Mutating an antibody against succinate dehydrogenase assembly factor 2

The target is succinate dehydrogenase assembly factor 2 from Teredinibacter turnerae: MDINRLRWASRRGMLELDLVLLPFLENHFHSLNAEDQRFFETLLECEDQDLFNWFLRKNLPDDENLRRIVTIILSHTGLQDGR

The starting antibody Fv, with heavy (HC) and light (LC) chains each numbered sequentially: VH: QVQLVQSGAEVKKPGSSVKVSCKASGYTISFYLTHWVRQAPGQGLEWIGYIFLALGTTEYNQKFKDKATITADESTNTAYMELSSLRSEDTAVYYCARFGYNRAYWGQGTLVTVSS VL: DIQMTQSPSTLSASVGDRVTITCSASSSVDMVHWYQQKPGKAPKLLIYTTDKLESGVPARFSGSGSGTEFTLTISSLQPDDFATYYCHQYGESSSTFGQGTKVEVK

Predicted starting complex, target first:
Amino acid sequence: MDINRLRWASRRGMLELDLVLLPFLENHFHSLNAEDQRFFETLLECEDQDLFNWFLRKNLPDDENLRRIVTIILSHTGLQDGR
Amino acid sequence: QVQLVQSGAEVKKPGSSVKVSCKASGYTISFYLTHWVRQAPGQGLEWIGYIFLALGTTEYNQKFKDKATITADESTNTAYMELSSLRSEDTAVYYCARFGYNRAYWGQGTLVTVSS
Amino acid sequence: DIQMTQSPSTLSASVGDRVTITCSASSSVDMVHWYQQKPGKAPKLLIYTTDKLESGVPARFSGSGSGTEFTLTISSLQPDDFATYYCHQYGESSSTFGQGTKVEVK
């Protein structure tokens, strides 16, 4: 996958999401296995409102594959617990 | 309705400090960045910094790093900006704001006047 | 730090004129937002992400650009459009407004 395309898709125009997605892309994406990298690419096709709910409100997605990649991203971010 | 309501105008002497409040309603302040922007009389808009409680982070314009302190209180849904060591050139209207994908919400502004 | 420079600083125009305001960034930015401000009021968002109209903004406003050069266009100036306009870029560690362009009655 082209890293420049991933950066473009990760930049949502909503800074709250950019602050979650861009650091993960830069620091952790390349350490994912191929299947989880594909889940990340699929995640970037989702609507900003869904991403916001999953990451900031921590309302995990029902889809098993999206839930997996969202959980991985949350484990690498500085998002505050118990908020 | 999303709304940001700021504390009232302040008149301060040089060397003192001021704390401006920004109460959010219609949303939870912790989930969004709260920005602070100033506008000196007859001048343009100047970004001061933001707080993002979800990540526990603050960022500042380097110009204001030693001047401004941005905090927030989740329990009252209120952001604050404190300005220290006030000088006459700090006289301005100070705005809090939330910048969104397709929306921007601004407080009504707080005039801080610094004069002896 | 990214600097945003608007041109012109002041623009005299008549109702019905086509108005173009430019914003130049000191280095490449992904997108620019445009604000309108009237005296005594907070800024009002017009254009987000370079070319998209905020809800309720008249279709005579449009934005374009990429890289370091961005424009705001008012296709047919109306009396309500006499105001100061700011371009704005922001990212994770910086936020910069242009110095403003005042559009005033000719």

All structures and effects on binding here are a prediction model's estimates, not measurements.

1. Q: HC L33, in CDR-H1, rests against target L15, E16 and L19, and its backbone hydrogen bonds to E16. What does HC L33T do? A: It is predicted to be severely damaging, so the starting design remains the incumbent, our best so far. The model cannot place the variant with confidence. Threonine is shorter and carries a hydroxyl, which probably suits the neighboring target leucines poorly.

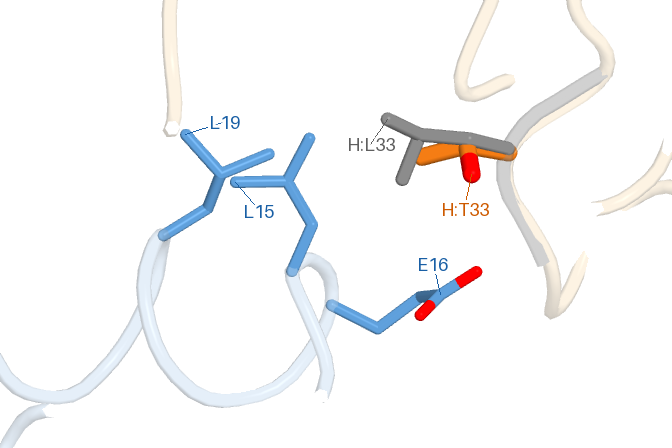
HC L33T laid onto the earlier pose, with the old side chain gray, the new one orange and target L15, E16 and L19 blue. These views use one predicted model apiece and draw its polar contacts as dashes; some don't hold up in repeat predictions, and the text doesn't count them.

2. Q: HC L53, in CDR-H2, makes no consistent contact with the target. How does HC L53I fare? A: It is predicted to be neutral and is not kept. Isoleucine finds no lasting partner either, and although HC F31 now reaches target L56, that brings no clear gain.

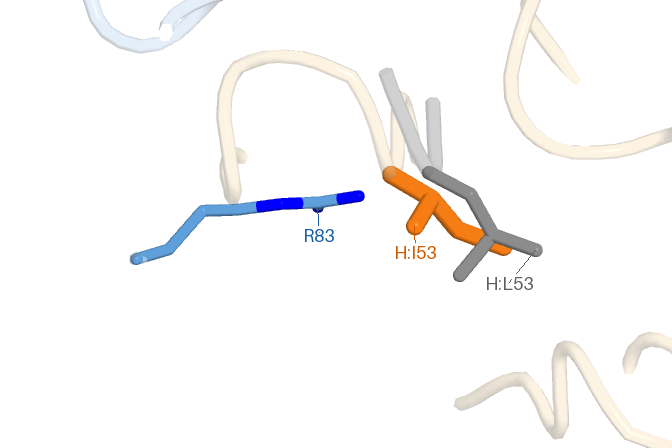
HC L53I, shown with target R83.

3. Q: HC F31, in CDR-H1, lies against target R57. What happens with HC F31L? A: The variant outperforms the starting design in silico and becomes the incumbent. Leucine keeps R57 and adds target L56. A smaller, branched side chain may settle against this helix more easily than a flat ring.

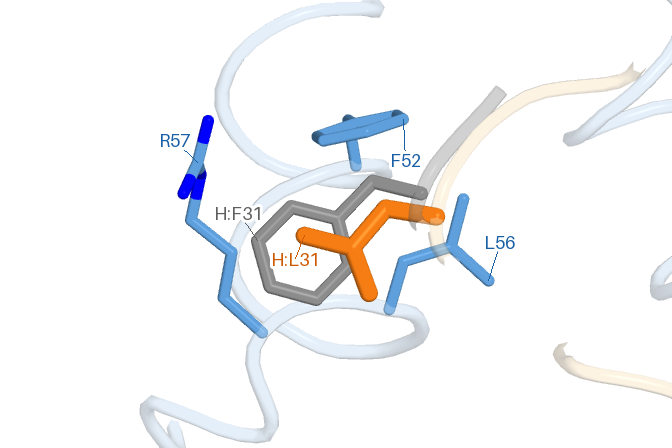
HC F31L beside target F52, L56 and R57.

4. Q: HC L31 now contacts target L56 and R57. What about HC L31Y? A: This is expected to reduce affinity, and leucine stays. Tyrosine keeps those neighbors and adds target F52, so the contacts alone don't explain the loss. With phenylalanine also trailing leucine, the site seems to prefer an aliphatic side chain to an aromatic one.

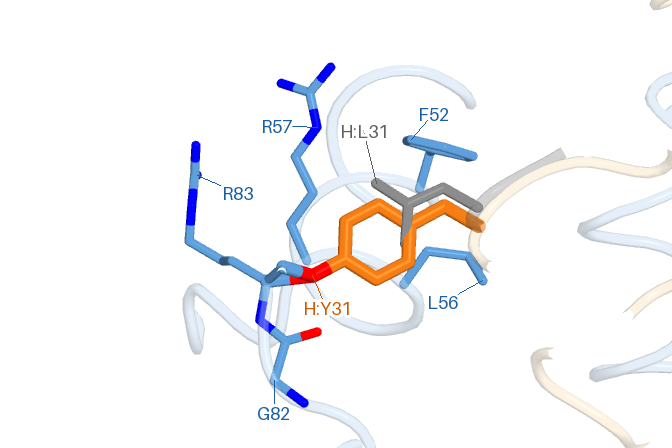
HC L31Y with target F52, L56, R57, G82 and R83.

5. Q: HC F52, in CDR-H2, sits against target E16, L19 and L56. How does HC F52N compare? A: It is far inferior by the score and is discarded. No reliable binding arrangement emerges. The ring presumably fills a hydrophobic space between two target helices, which a small, polar asparagine cannot do.

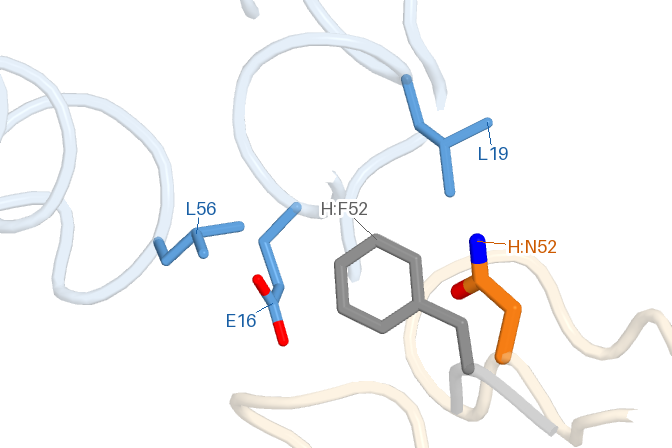
HC F52N on the earlier pose, with target E16, L19 and L56.

6. Q: LC G91, in CDR-L3, only grazes target L15. What does LC G91T change? A: The mutation is predicted to be tolerated, without displacing the incumbent. Threonine just brushes target R11 and L15. Elsewhere, HC Y32 gains a hydrogen bond to target R57 while HC L31 loses touch with that arginine, changes that may offset each other.

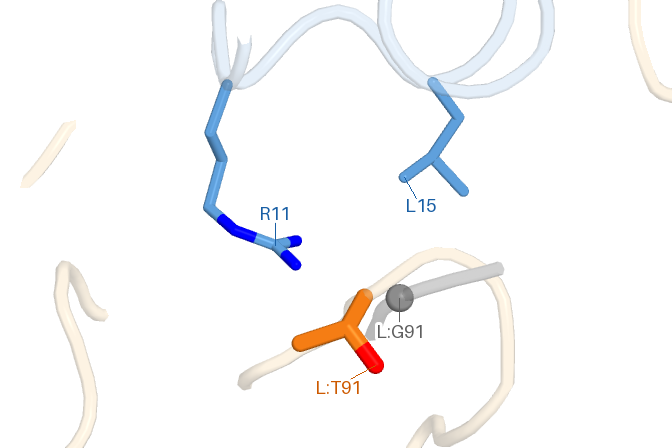
LC G91T near target R11 and L15.

7. Q: HC L33 contacts target L15, E16 and L19, while HC Y50, in CDR-H2, skims L15 and L19. What comes of HC L33F with HC Y50W? A: The pair underperforms badly in silico and is dropped. The model is left unsure where the antibody sits. Enlarging both side chains over the same target leucines may crowd the interface, though neither mutation can be blamed individually.

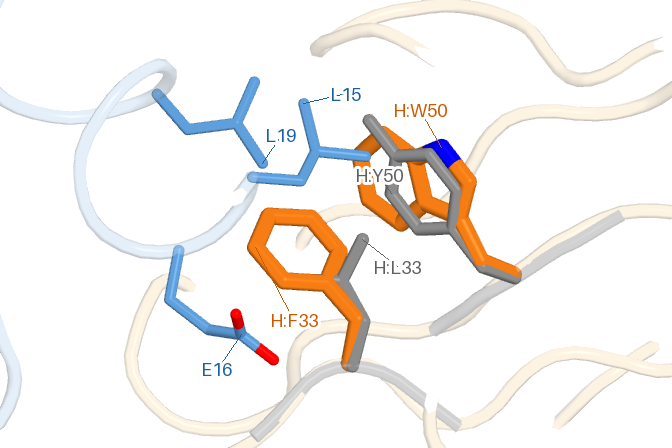
HC L33F and HC Y50W on the earlier pose, with target L15, E16 and L19.

8. Q: HC L33 has those same contacts, and LC E92, in CDR-L3, lies against target L19. What about HC L33V with LC E92I? A: Together they are expected to enhance affinity, and both enter the incumbent. Valine gives up target L19 but keeps L15, E16 and the backbone hydrogen bond. Isoleucine spreads across target L15, D18, L19 and L22. HC Y32 also trades its contact with target M14 for a hydrogen bond to R57. Replacing a negative charge near target D18 with a hydrophobic group plausibly helps, but the credit belongs to the pair. Valine is shaped much like threonine, which hints that polarity was the trouble in variant 1.

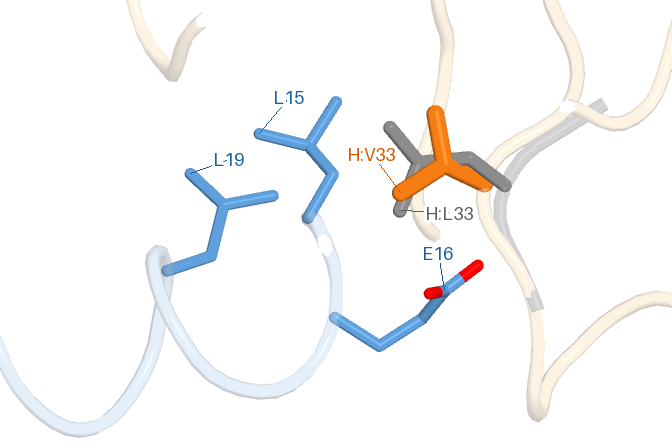
HC L33V beside target L15, E16 and L19.

9. Q: HC A54, in CDR-H2, makes glancing contact with target L56 and L79. What is the effect of HC A54W? A: The prediction is neutral, so alanine remains. Tryptophan reaches target V20, F55, L56 and L74, an apparently good hydrophobic match. Why that brings no benefit is unclear from the contacts.

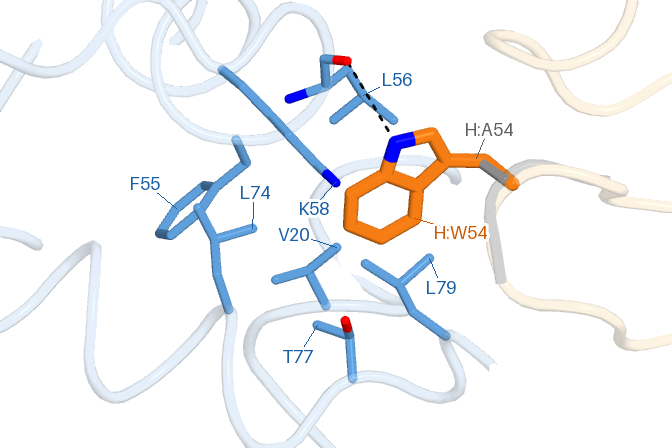
HC A54W among target residues including V20, F55, L56 and L74.

10. Q: HC R103, in CDR-H3, has no regular partner on the target. How does HC R103N do? A: It is level with the incumbent by the score and is not adopted. Asparagine also stays clear of the target, which probably explains why removing the charge matters so little.

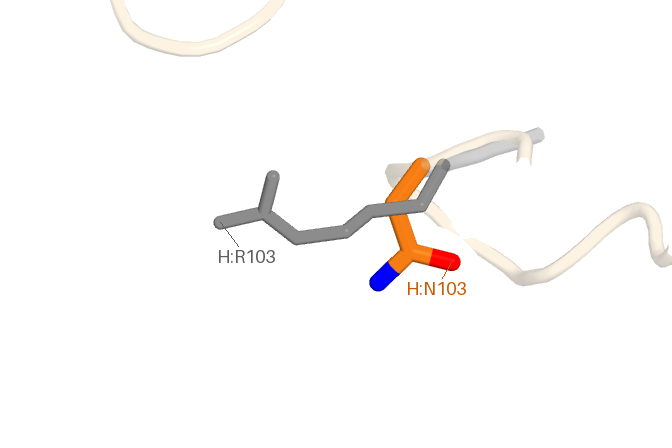
HC R103N, with no target residue near enough to draw.

11. Q: HC V33 contacts target L15 and E16, and LC D30, in CDR-L1, forms a salt bridge with target R11. What follows from HC V33F plus LC D30Q? A: The combination is predicted to be strongly deleterious and is rejected. The antibody shifts, putting the phenylalanine against target E64 and the glutamine against target W54. Either extra bulk at HC 33 or the loss of the charge pair could be responsible.

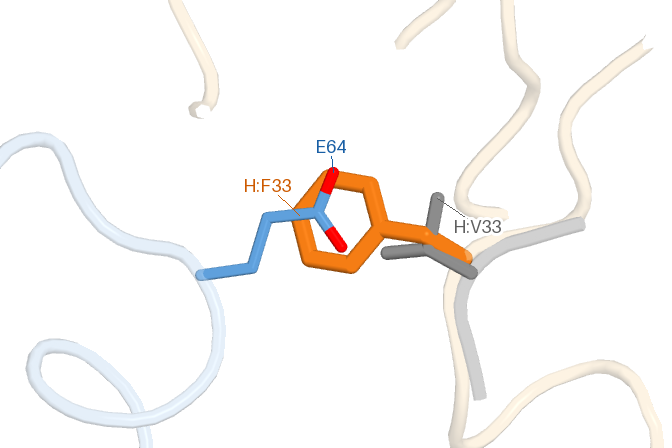
HC V33F near target E64, with the old binder laid onto the new pose.

12. Q: LC G91 sits at the fringe of target R11 and L15. What does LC G91N do? A: Affinity is expected to stay about the same, and glycine is retained. Asparagine touches the same residues just as lightly. Like the threonine variant, this suggests a peripheral position with room for a small polar group but little use for it.

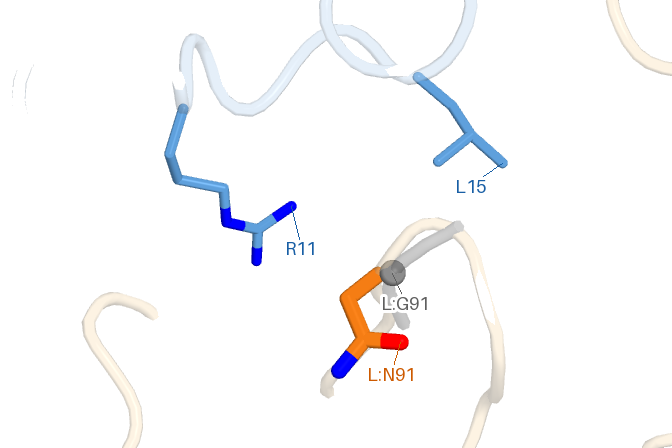
LC G91N near target R11 and L15.

13. Q: In the incumbent, HC L31 rests on target L56. LC Y90, in CDR-L3, contacts target L15 and hydrogen bonds to R11 through the backbone. What about HC L31R with LC Y90F? A: This variant is much inferior by the score, and neither mutation is kept. Its placement on the target is uncertain. Arginine brings a positive charge to a hydrophobic spot near target R57, making it the likelier culprit, although the lost tyrosine hydroxyl is not tested separately.

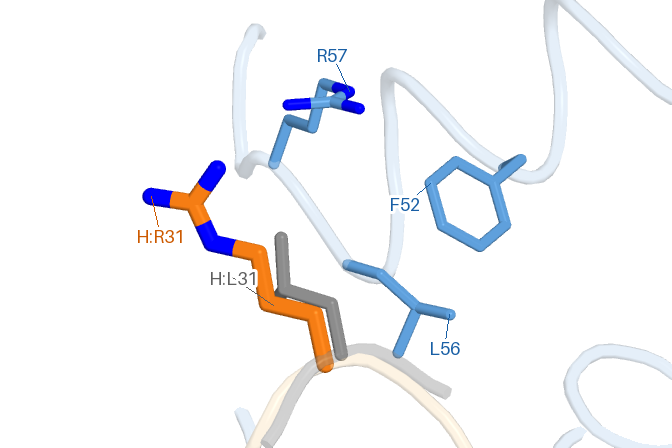
HC L31R on the earlier pose, with target F52, L56 and R57.

14. Q: HC T57, in CDR-H2, and HC F99 and HC R103, in CDR-H3, have no stable target contacts, while LC Y90 engages target R11 and L15. How do HC T57K, HC F99L, HC R103N and LC Y90L fare together? A: The set is predicted to be advantageous, and all four are carried forward. HC K57 lies against target L19, HC L99 grazes L15, and HC N103 remains out of contact. LC L90 keeps target L15 but loses the hydrogen bond to R11. Some contacts go elsewhere too, including the hydrogen bond from HC Y32 to target R57, but HC Y101 now meets target L15 and hydrogen bonds to D18. Trimming two aromatic side chains may make room for that tyrosine. No single mutation can claim the gain, and HC R103N alone was neutral.

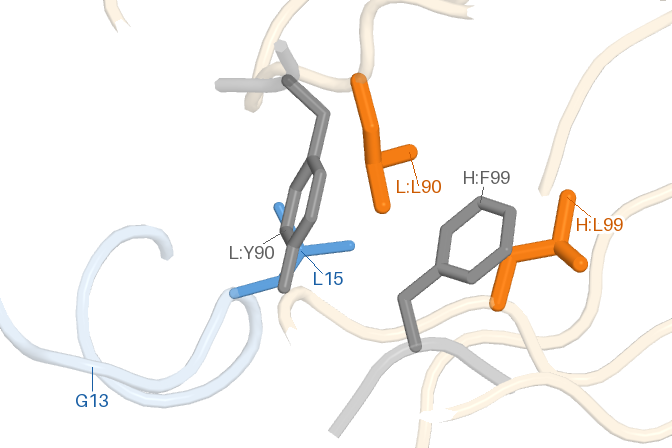
LC Y90L and HC F99L with target G13 and L15.

15. Q: HC L31 contacts target F52 and L56, and HC F52 contacts target E16, L19 and L56. HC A54 skims target L56, G78 and L79, and HC K57 touches target L19. What results from HC L31V, HC F52K, HC A54M and HC K57R? A: They are expected to reduce affinity sharply, so the incumbent stands. The antibody adopts a different pose, with the new residues around target M1, I3, E26, N27, H30 and Q37. Given variant 5, swapping the HC F52 ring for a charged side chain is a plausible cause, though the others may contribute.

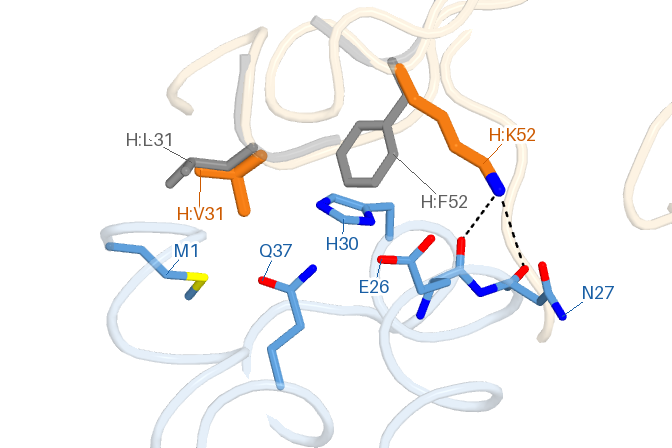
HC L31V and HC F52K with target M1, E26, N27, H30 and Q37, the old binder laid onto the new pose.

16. Q: HC F52 and HC K57 both lie against target L19, with the ring also reaching E16 and L56. How does HC F52N with HC K57R compare? A: It underperforms by a wide margin in silico and is set aside. The model settles on no trustworthy complex. HC F52N did similar harm alone in an earlier background, so the missing ring probably suffices as an explanation, and we learn little about arginine.

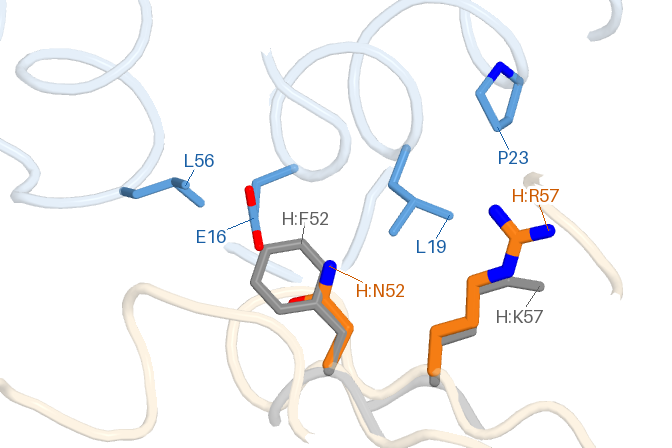
HC F52N and HC K57R on the earlier pose, with target E16, L19, P23 and L56.

17. Q: HC V33 contacts target L15 and E16, HC L99 brushes L15, and HC A104, in CDR-H3, has no consistent contact. LC I92 covers target D18, L19 and L22. What do HC V33R, HC L99F, HC A104S and LC I92L do? A: The predicted effect is highly damaging, and none is kept. No convincing docking arrangement is found. A long, charged arginine in the apparently tight HC 33 site is the leading suspect, but this variant cannot separate the four.

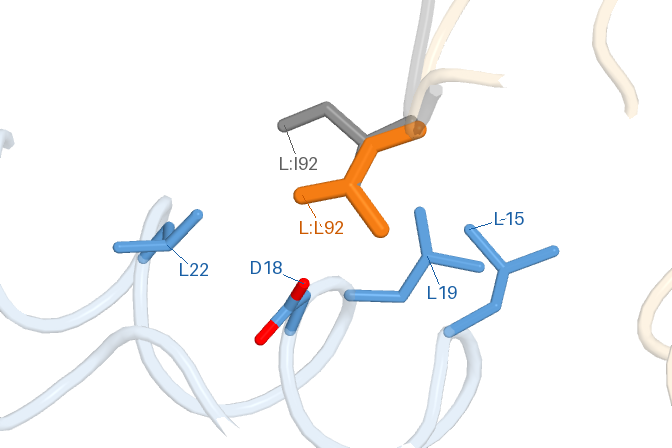
LC I92L on the earlier pose, with target L15, D18, L19 and L22.

The best design overall is variant 14, which has a confidently modelled interface and is far superior to the start by the score. It carries HC F31L, L33V, T57K, F99L and R103N, plus LC Y90L and E92I.

Its sequence is: VH: QVQLVQSGAEVKKPGSSVKVSCKASGYTISLYVTHWVRQAPGQGLEWIGYIFLALGKTEYNQKFKDKATITADESTNTAYMELSSLRSEDTAVYYCARLGYNNAYWGQGTLVTVSS VL: DIQMTQSPSTLSASVGDRVTITCSASSSVDMVHWYQQKPGKAPKLLIYTTDKLESGVPARFSGSGSGTEFTLTISSLQPDDFATYYCHQLGISSSTFGQGTKVEVK

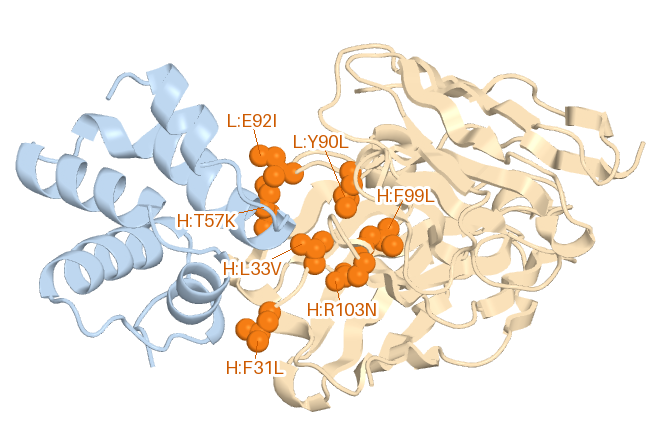
The final complex, with the target pale blue, the binder pale orange and the mutated side chains as orange spheres.

What does this target want from a binder? The predictions favor hydrophobic cover for the helix bearing target L15 and L19, extending to L56 nearby. That means an aromatic ring at HC 52, a modest aliphatic side chain at HC 33 with its backbone hydrogen bond to target E16, and leucine at HC 31. The best design adds aliphatic residues at LC 90, LC 92 and HC 99, though these were only favored in combinations. It also has HC L55 and HC K57 against target L19, and polar links from HC Y101 to target D18 and from LC D30 to target R11.

The predictions argue against polar replacements at HC 33 or HC 52, against aromatic rings at HC 31 and, less directly, against bulk at HC 33. The substitutions tried singly at HC 53, HC 54, HC 103 and LC 91 offer no clear computed gain, even where they add contacts.